# Designing a helical minibinder for a Spo0A C-terminal domain

This site posed the problem of satisfying charged, polar and greasy groups that lie close together. The target, a Desulfosporosinus protein containing the C-terminal domain of the sporulation initiation factor Spo0A, presented a nonpolar patch (Ile48, Tyr51, Pro62) beside the hydroxyls of Thr61 and Ser63. Just beyond ran a helix studded with both charges (Arg64, Glu66, Arg67, Arg70, Glu74).

Target sequence: MEKLDQFDLEVINALRELEIPVHLRGYEYIKTTMKVIKSNPKAIQRVIKLYETIAEMEDTTPSRVERGIRHALESAESDFLTQKKVLGTDRKLTNSEFLATLAEVVRVKLAGVA

Starting binder, 84 residues: GEEEEEEEEKEAFKKEFDAAFDQFDALIDAHIENAKKNGDDEGAAEFQALYKKFFAMQLKVFGNPDEFDEDALKELKAAVKKLQ

The predicted pose of the binder on its target:
């Protein structure tokens, strides 16, 4: 059984608080994407290549990864107050904005500066 | 109200673009597979380049919230028709 580190756990906690449905393929795509960003923070700067990497890992296409993540974010059931608490903003975010914001939030939490 | 109609138009555009891209995705994959089966490496590379072009377009469409790129959708639908 693969062991989850603190970064992985905080990502899962954030997705639960945002009420992103766990049955959606996009939920899994987000988790996989965050693991890639954890290992390579600059990956978010090369969005096309990032989606190609996730698609290969998930045995699907880059287009379906993007759409799956987008659909998962649109399916979030949390209210604006919860989104602002978790992400620091209540503005609708694109996939790349969401992924980058979540990575920053998790890194700040793990650093213990907040 | 006008805000509700705009949101409905955005959702309709997104659904139409996603449906067209699903068709494109399946068609382009079949063409790449067929080109590789026939030893047509140059043809396979051309189809792969075409996929990358339209995927970059998808990222542009959905990376700019509040933008409706009807020209992008028209281009995608034309590509789907051409590949059929």
């Amino acid at each position: 059984m693969e062991k989850l580190d603190q970064f992985d756990l905080e990502v899962i906690n954030a997705l639960r608080e945002l009420e992103i449905p766990v049955h959606l393929r996009g939920y899994e795509y987000i988790k996989t994407t965050m693991k890639v960003i954890k290992s390579n923070p600059k990956a978010i700067q090369r969005v096309i290549k990032l989606y190609e990497t996730i698609a290969e890992m998930e045995d699907t296409t880059p287009s379906r990864v993007e759409r799956g993540i987008r659909h998962a974010l649109e399916s979030a059931e949390s209210d604006f107050l919860t989104q602002k608490k978790v992400l620091g903003t209540d503005r609708k975010l694109t996939n790349s904005e969401f992924l980058a914001t979540l990575a920053e939030v998790v890194r700040v939490k793990l650093a213990g500066v907040a | 109200g006008e805000e509700e109609e705009e949101e409905e138009e955005k959702e309709a555009f997104k659904k139409e673009f996603d449906a067209a891209f699903d068709q494109f995705d399946a068609l382009i994959d079949a063409h790449i597979e067929n080109a590789k089966k026939n030893g047509d490496d140059e043809g396979a590379a051309e189809f792969q380049a075409l996929y990358k072009k339209f995927f970059a377009m998808q990222l542009k469409v959905f990376g700019n919230p509040d933008e409706f790129d009807e020209d992008a959708l028209k281009e995608l639908k034309a590509a789907v028709k051409k590949l059929q």

All structures and effects described here were computed, and none was confirmed by experiment. Each trial mutated the best binder so far, called the parent. Mutations always refer to the binder and came in pairs, so no trial isolated a single change.

## The arginine face and the surroundings of target Ser63

Trial 1 combined D22E and G63S. In the binder's first helix, Asp22 had formed salt bridges with target Arg64 and Arg67, while Gly63 in the second helix grazed target Thr94. Engineered into the parent, the pair greatly loosened predicted binding, and no reliable complex emerged. Glutamate keeps the charge but shifts it outward, and serine adds bulk where there was no side chain. Either could have disturbed the fit.

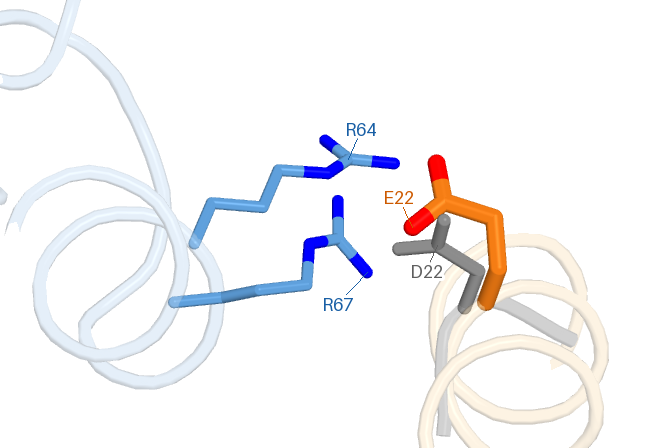
D22E on the parent's pose beside target Arg64 and Arg67, with the old side chain gray, the new one orange and target residues blue. Here and below, any dashes link polar atoms that lie close in one sampled model; the text follows the consensus of the predictions, so the two can differ.

Trial 2 tested F21L and L59R. Binder Phe21, in the first helix, had rested on target Ser63, and Leu59, in the second, on target Ile48, Tyr51 and Glu66. Relative to the parent, predicted affinity was sharply lowered, and the binder's placement became uncertain. Arginine might have reached the target's Glu66, but a charge against the nonpolar patch was probably costly, as was perhaps the loss of the ring.

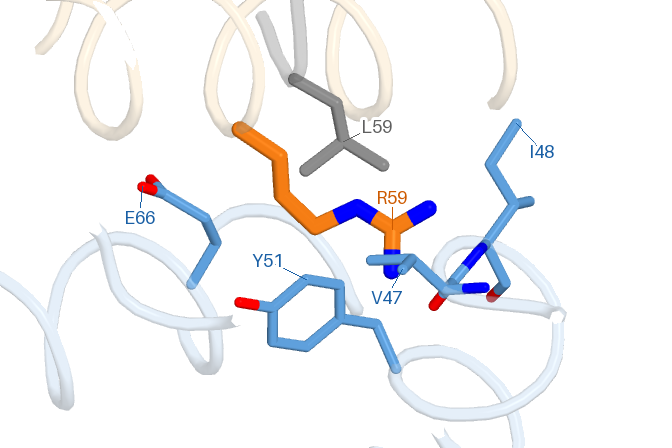
L59R overlaid on the parent's pose, with target Val47, Ile48, Tyr51 and Glu66.

Trial 3 paired F21H with P65T, replacing the binder's ring on target Ser63 and a loop proline that brushed target Thr94. Modelled binding got much worse. His21 hardly reached the serine, Thr65 had no lasting contact, and binder Asp25 lost its hydrogen bond and packing with target Thr61. A smaller, more polar ring may have supported this stretch of helix less well, though the loop change could also have mattered.

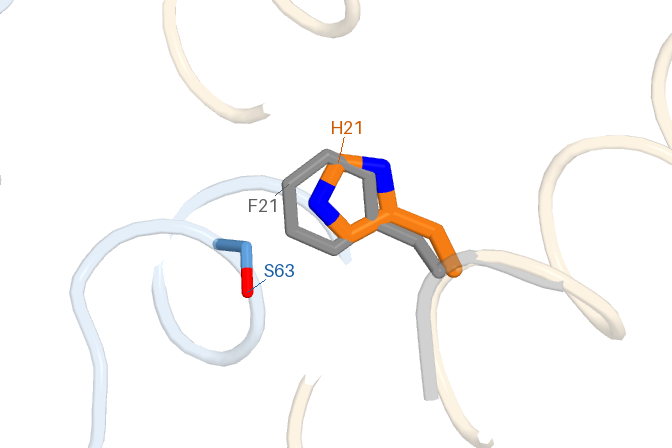
F21H next to target Ser63.

Trial 4 introduced D18S and Q58K. Binder Asp18, in the first helix, had made a salt bridge with target Arg70 and met Arg67 through packing and a backbone hydrogen bond. Gln58, in the second helix, lay against target Ser63 and hydrogen-bonded to its backbone, its side chain and Glu66. The variant was strongly affinity-reducing in the prediction and had no dependable pose. Serine gave up the charge, and lysine can only donate hydrogen bonds, whereas a glutamine amide also accepts them.

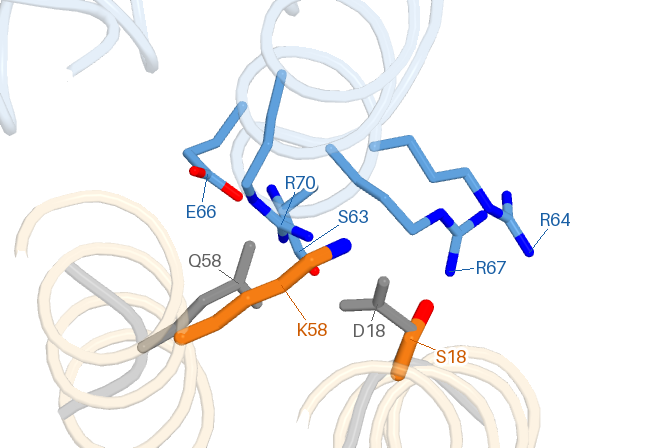
Q58K and D18S on the parent's pose, with target Ser63, Arg64, Glu66, Arg67 and Arg70.

Trial 5 made E6A and F62M. Binder Glu6, early in the first helix, had no persistent target contact, and Phe62, late in the second, lay on target Arg70. These mutations greatly weakened predicted binding, leaving the docking unresolved. Phe62 seemed the likelier loss, since a flat aromatic face suits an arginine in a way that flexible methionine may not reproduce.

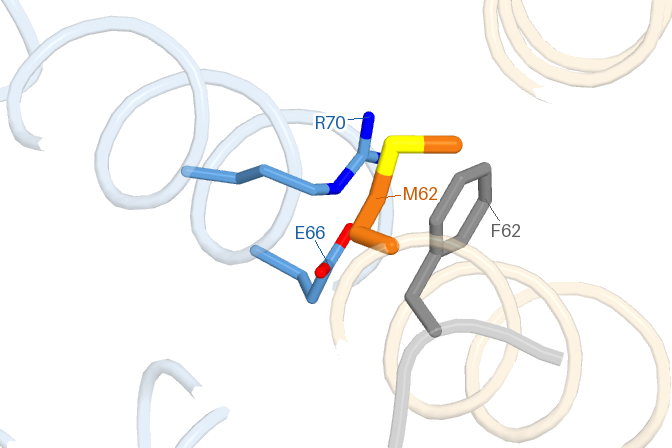
F62M placed in the parent's pose near target Glu66 and Arg70.

Trial 6 brought together F55L and Q58R. Binder Phe55, in the second helix, had covered target Ile48, Tyr51, Pro62 and Ser63, one turn from the Gln58 bonds to target Ser63 and Glu66. Computed affinity fell far below the parent's, with no credible arrangement of the chains. Leucine offers less surface than the ring, and arginine again put a long, positive side chain close to the target's arginines.

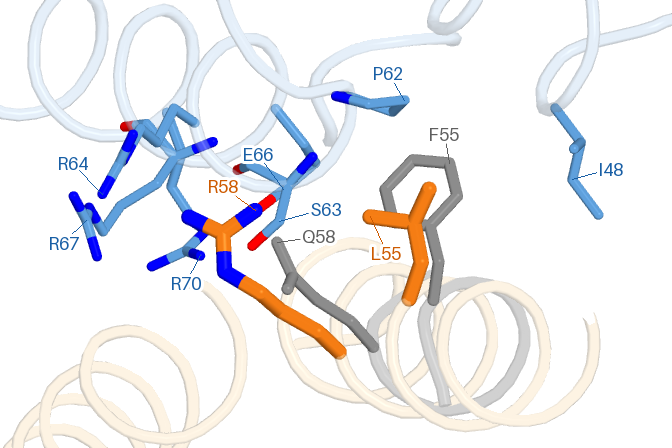
Q58R and F55L on the parent's pose, with target Ile48, Pro62, Ser63, Arg64, Glu66, Arg67 and Arg70.

Trial 7 joined D18S with F21L, changing the binder aspartate at target Arg67 and Arg70 and the ring on target Ser63. Predicted binding again got much worse, and no trustworthy complex formed. Losing a salt bridge and an aromatic contact together may have left the first helix too little to hold.

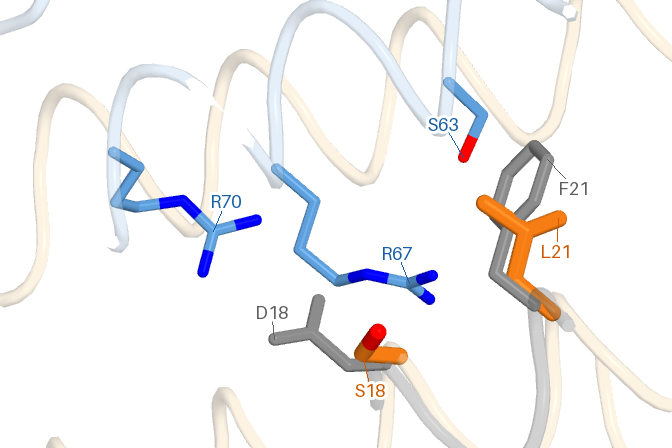
D18S and F21L overlaid on the parent's pose, with target Ser63, Arg67 and Arg70.

## The nonpolar patch and the acidic first helix

Trial 8 tried A56W and G63N in the binder's second helix, where Ala56 had only skimmed target Ile48 and Gly63 target Thr94. This was a heavily affinity-reducing change in the model, which could not place the binder with confidence. Light contact need not mean spare room, and either larger side chain may have crowded the target.

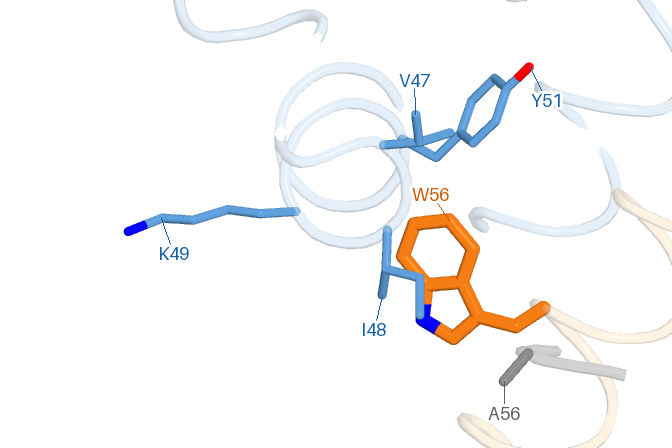
A56W on the parent's pose beside target Val47, Ile48, Lys49 and Tyr51.

Trial 9 combined F55A and L59M. Both binder residues had pressed on target Ile48 and Tyr51, with Phe55 extending to Pro62 and Ser63, and Leu59 to Glu66. The pair greatly loosened predicted binding and gave no settled pose. Alanine probably left a hollow over the patch that methionine, a turn away, could not fill.

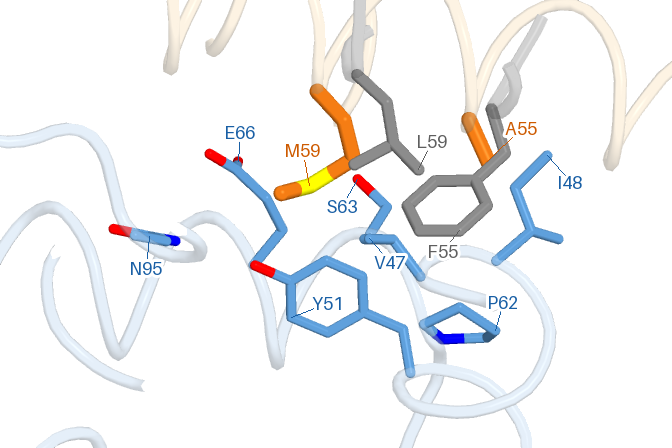
L59M and F55A on the parent's pose, with target residues including Ile48, Tyr51, Pro62, Ser63 and Glu66.

Trial 10 lengthened two first-helix acids with D22E and D25E. Binder Asp22 had bridged target Arg64 and Arg67, and Asp25 had packed against and hydrogen-bonded to target Thr61. Predicted affinity was raised, and this variant became the parent.

Glu22 now lay along target Arg67 and kept that salt bridge, while Glu25 retained the Thr61 contacts and took over the bridge to Arg64. The extra reach apparently gave each arginine its own acidic partner. D22E had also appeared in trial 1, so that loss may have come from G63S or from having Glu22 without Glu25.

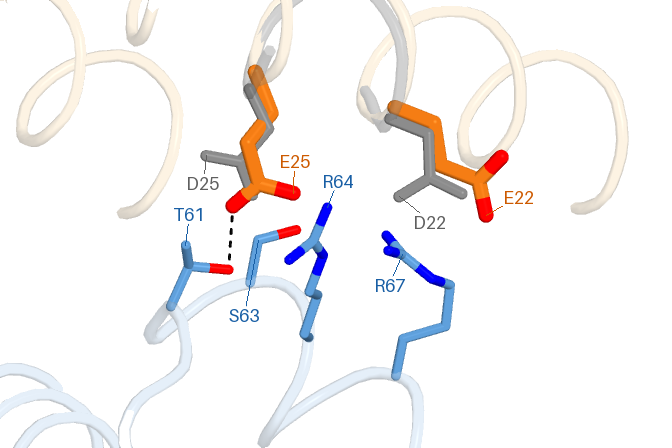
D25E and D22E with target Thr61, Ser63, Arg64 and Arg67.

Trial 11 put Y51E and L59F into the new parent. Binder Tyr51, in the second helix, had sat on target Pro62 and hydrogen-bonded to the Ser63 backbone. Binder Leu59 had been touching target Val47, Ile48, Tyr51 and Glu66. Modelled binding got much worse, and the complex was poorly defined. Glutamate removed a ring and brought charge to a nonpolar contact, while phenylalanine may have been too large for its space.

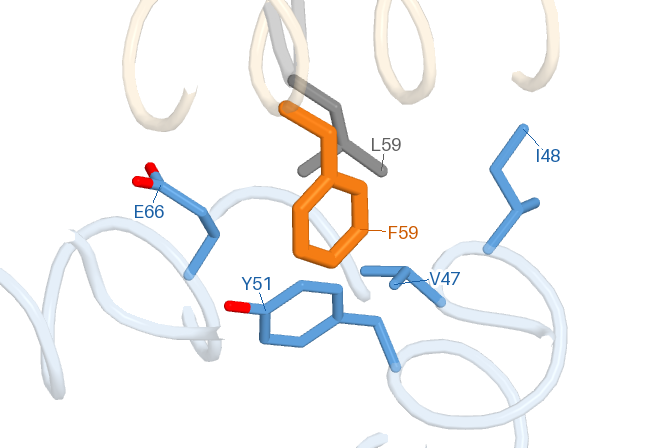
L59F on the parent's pose among target Val47, Ile48, Tyr51 and Glu66.

Trial 12 tested F21E and L59S, at the binder's contacts with target Ser63 and with the patch around target Ile48. The variant carried a large predicted loss of affinity and lacked a convincing pose. Both mutations exchanged hydrophobic side chains for polar ones, which probably gained little from being shielded from water.

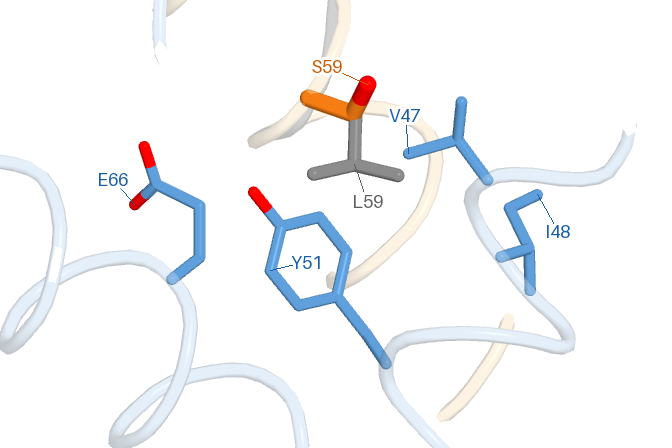
L59S overlaid on the parent's pose, with target Val47, Ile48, Tyr51 and Glu66.

Trial 13 repeated F21H and P65T in this parent, where binder Phe21 lay on target Ser63 and Pro65 rested against target Thr94. The pair once more greatly weakened predicted binding. His21 did hydrogen-bond to the serine, but Thr65 only grazed the threonine, and binder Glu11 came near the like-charged target Glu74. The new bond apparently could not make up for the lost packing or possible repulsion.

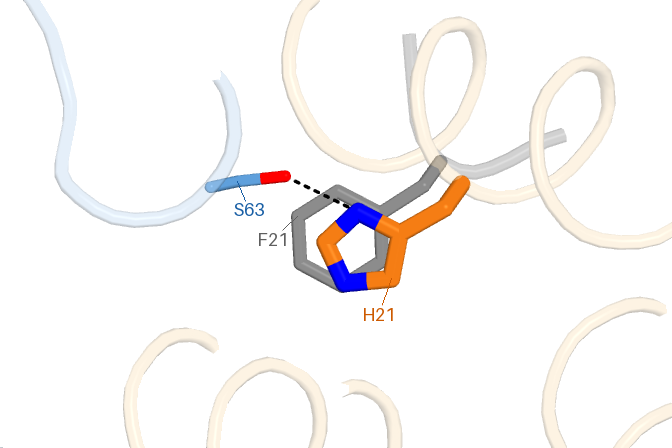
F21H beside target Ser63.

Trial 14 paired K14E with L59V. Binder Lys14, in the first helix, had sat near target Lys92, a like charge, and in this parent lacked its original salt bridge with target Glu74. Binder Leu59 had contacted target Val47, Ile48, Tyr51 and Glu66. Computed affinity rose, and both mutations were carried forward in the next parent.

Val59 kept only the contacts with target Ile48 and Tyr51, suggesting that a compact hydrophobic group was enough. Glu14 exchanged one like-charge neighbor for another, target Glu74, and binder Lys10 now approached target Lys92. These contacts did not clearly explain the gain.

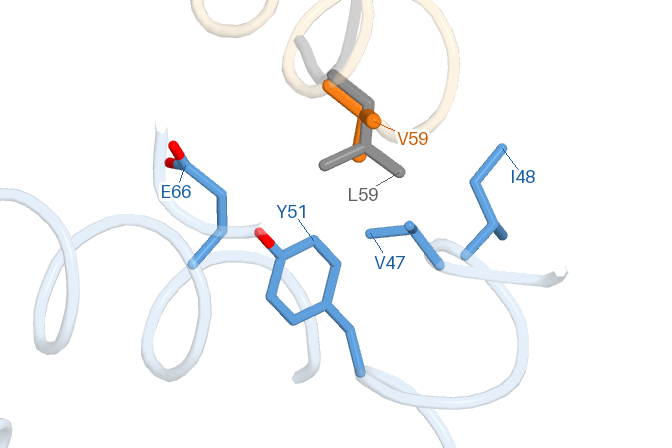
L59V with target Val47, Ile48, Tyr51 and Glu66.

## The rim and the polar contacts

Trial 15 made K52H and F62M in the binder's second helix. Lys52 had only brushed target Glu52, whereas Phe62 lay across target Glu66 and Arg70. Predicted binding got far worse, with the binder's position left in doubt. Methionine at 62 had now accompanied a large loss with two different partners, which pointed toward the ring without proving its role.

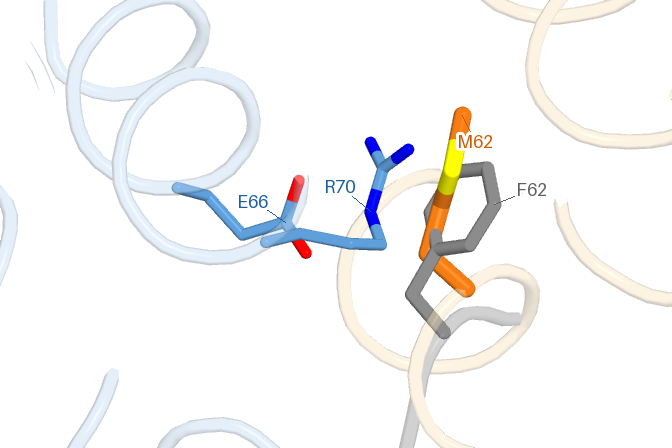
F62M on the parent's pose beside target Glu66 and Arg70.

Trial 16 combined K52H and G63S, at binder positions that had just reached target Glu52 and Thr94, respectively. The change was strongly affinity-reducing in the prediction, and no reliable pose remained. Such faint contacts explained little. Histidine may have given up some charge attraction, or the end of the second helix may have needed glycine's small size and backbone freedom.

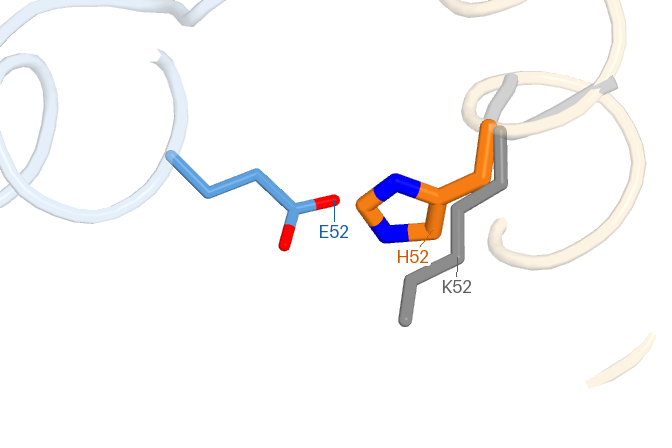
K52H overlaid on the parent's pose next to target Glu52.

Trial 17 introduced K10Y and E25D in the first helix. Binder Lys10 had been near target Lys92, and Glu25 had held target Thr61 and formed a salt bridge with Arg64. The mutations greatly loosened predicted binding and left the docking uncertain. The shorter acid may have fallen short of the arginine, recreating the binder's Glu22 and Asp25 combination from trial 1, although an effect of the tyrosine could not be excluded.

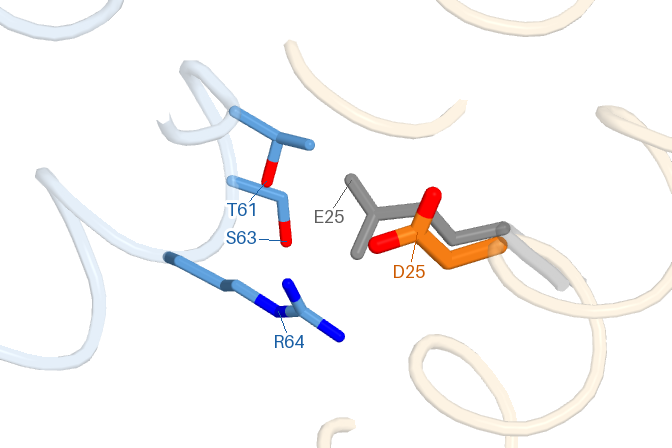
E25D on the parent's pose, with target Thr61, Ser63 and Arg64.

Trial 18 tested E22G and Q58T. In this parent, binder Glu22 made only glancing contact with target Arg64 and Arg67, while Gln58 kept its hydrogen bonds to target Ser63 and Glu66. Predicted affinity was lowered, though less steeply than in the other losses.

Gly22 had no lasting contact, and Thr58 scarcely reached target Glu66. Binder Glu25 gained a hydrogen bond to target Ser63 and Phe55 settled against Glu66, apparently without compensating. Threonine was probably too short to replace the amide, and glycine may also have destabilized the first helix.

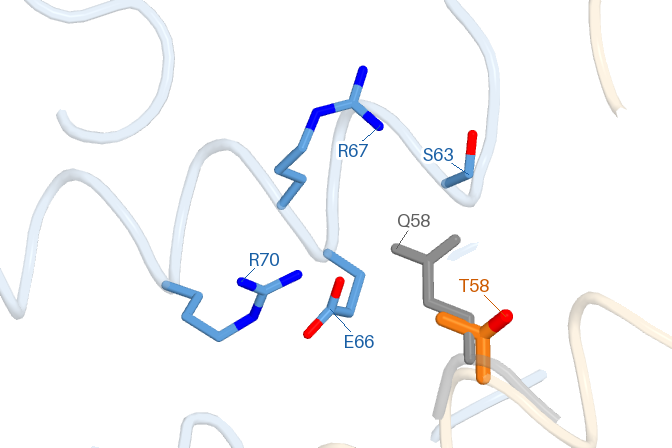
Q58T with target Ser63, Glu66, Arg67 and Arg70.

## What the site asks of a binder

The best design came from trial 14 and carried K14E, D22E, D25E and L59V. It was predicted to bind better than the starting binder, with a confidently modelled interface.

Final binder: GEEEEEEEEKEAFEKEFDAAFEQFEALIDAHIENAKKNGDDEGAAEFQALYKKFFAMQVKVFGNPDEFDEDALKELKAAVKKLQ

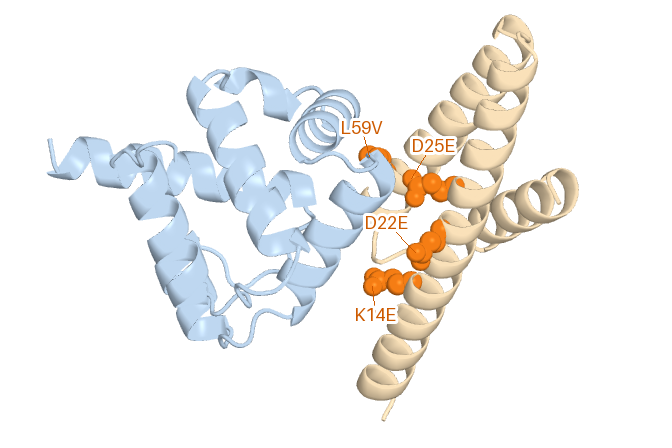
The final complex, with the target pale blue, the binder pale orange and the side chains that differ from the start shown as orange spheres.

Although every inference rested on paired mutations, the predictions favored an aromatic core on the binder: Phe21 on target Ser63, Tyr51 on target Pro62, Phe55 across the nonpolar patch and Phe62 over target Glu66 and Arg70. Within it, they favored the Gln58 amide for bonding to target Ser63 and Glu66, and a compact, branched hydrophobic residue such as Val59 against target Ile48 and Tyr51.

Facing the target's arginines, the predictions favored acids of suitable reach: Asp18 for Arg70, and Glu25 for Thr61 and Arg64, accompanied by Glu22. They disfavored variants that replaced the binder's interface rings, put a positive or short side chain at 58, or made 59 polar or larger. They also disfavored those that enlarged binder Ala56 and Gly63 or replaced Lys52 or Pro65, however light those contacts looked.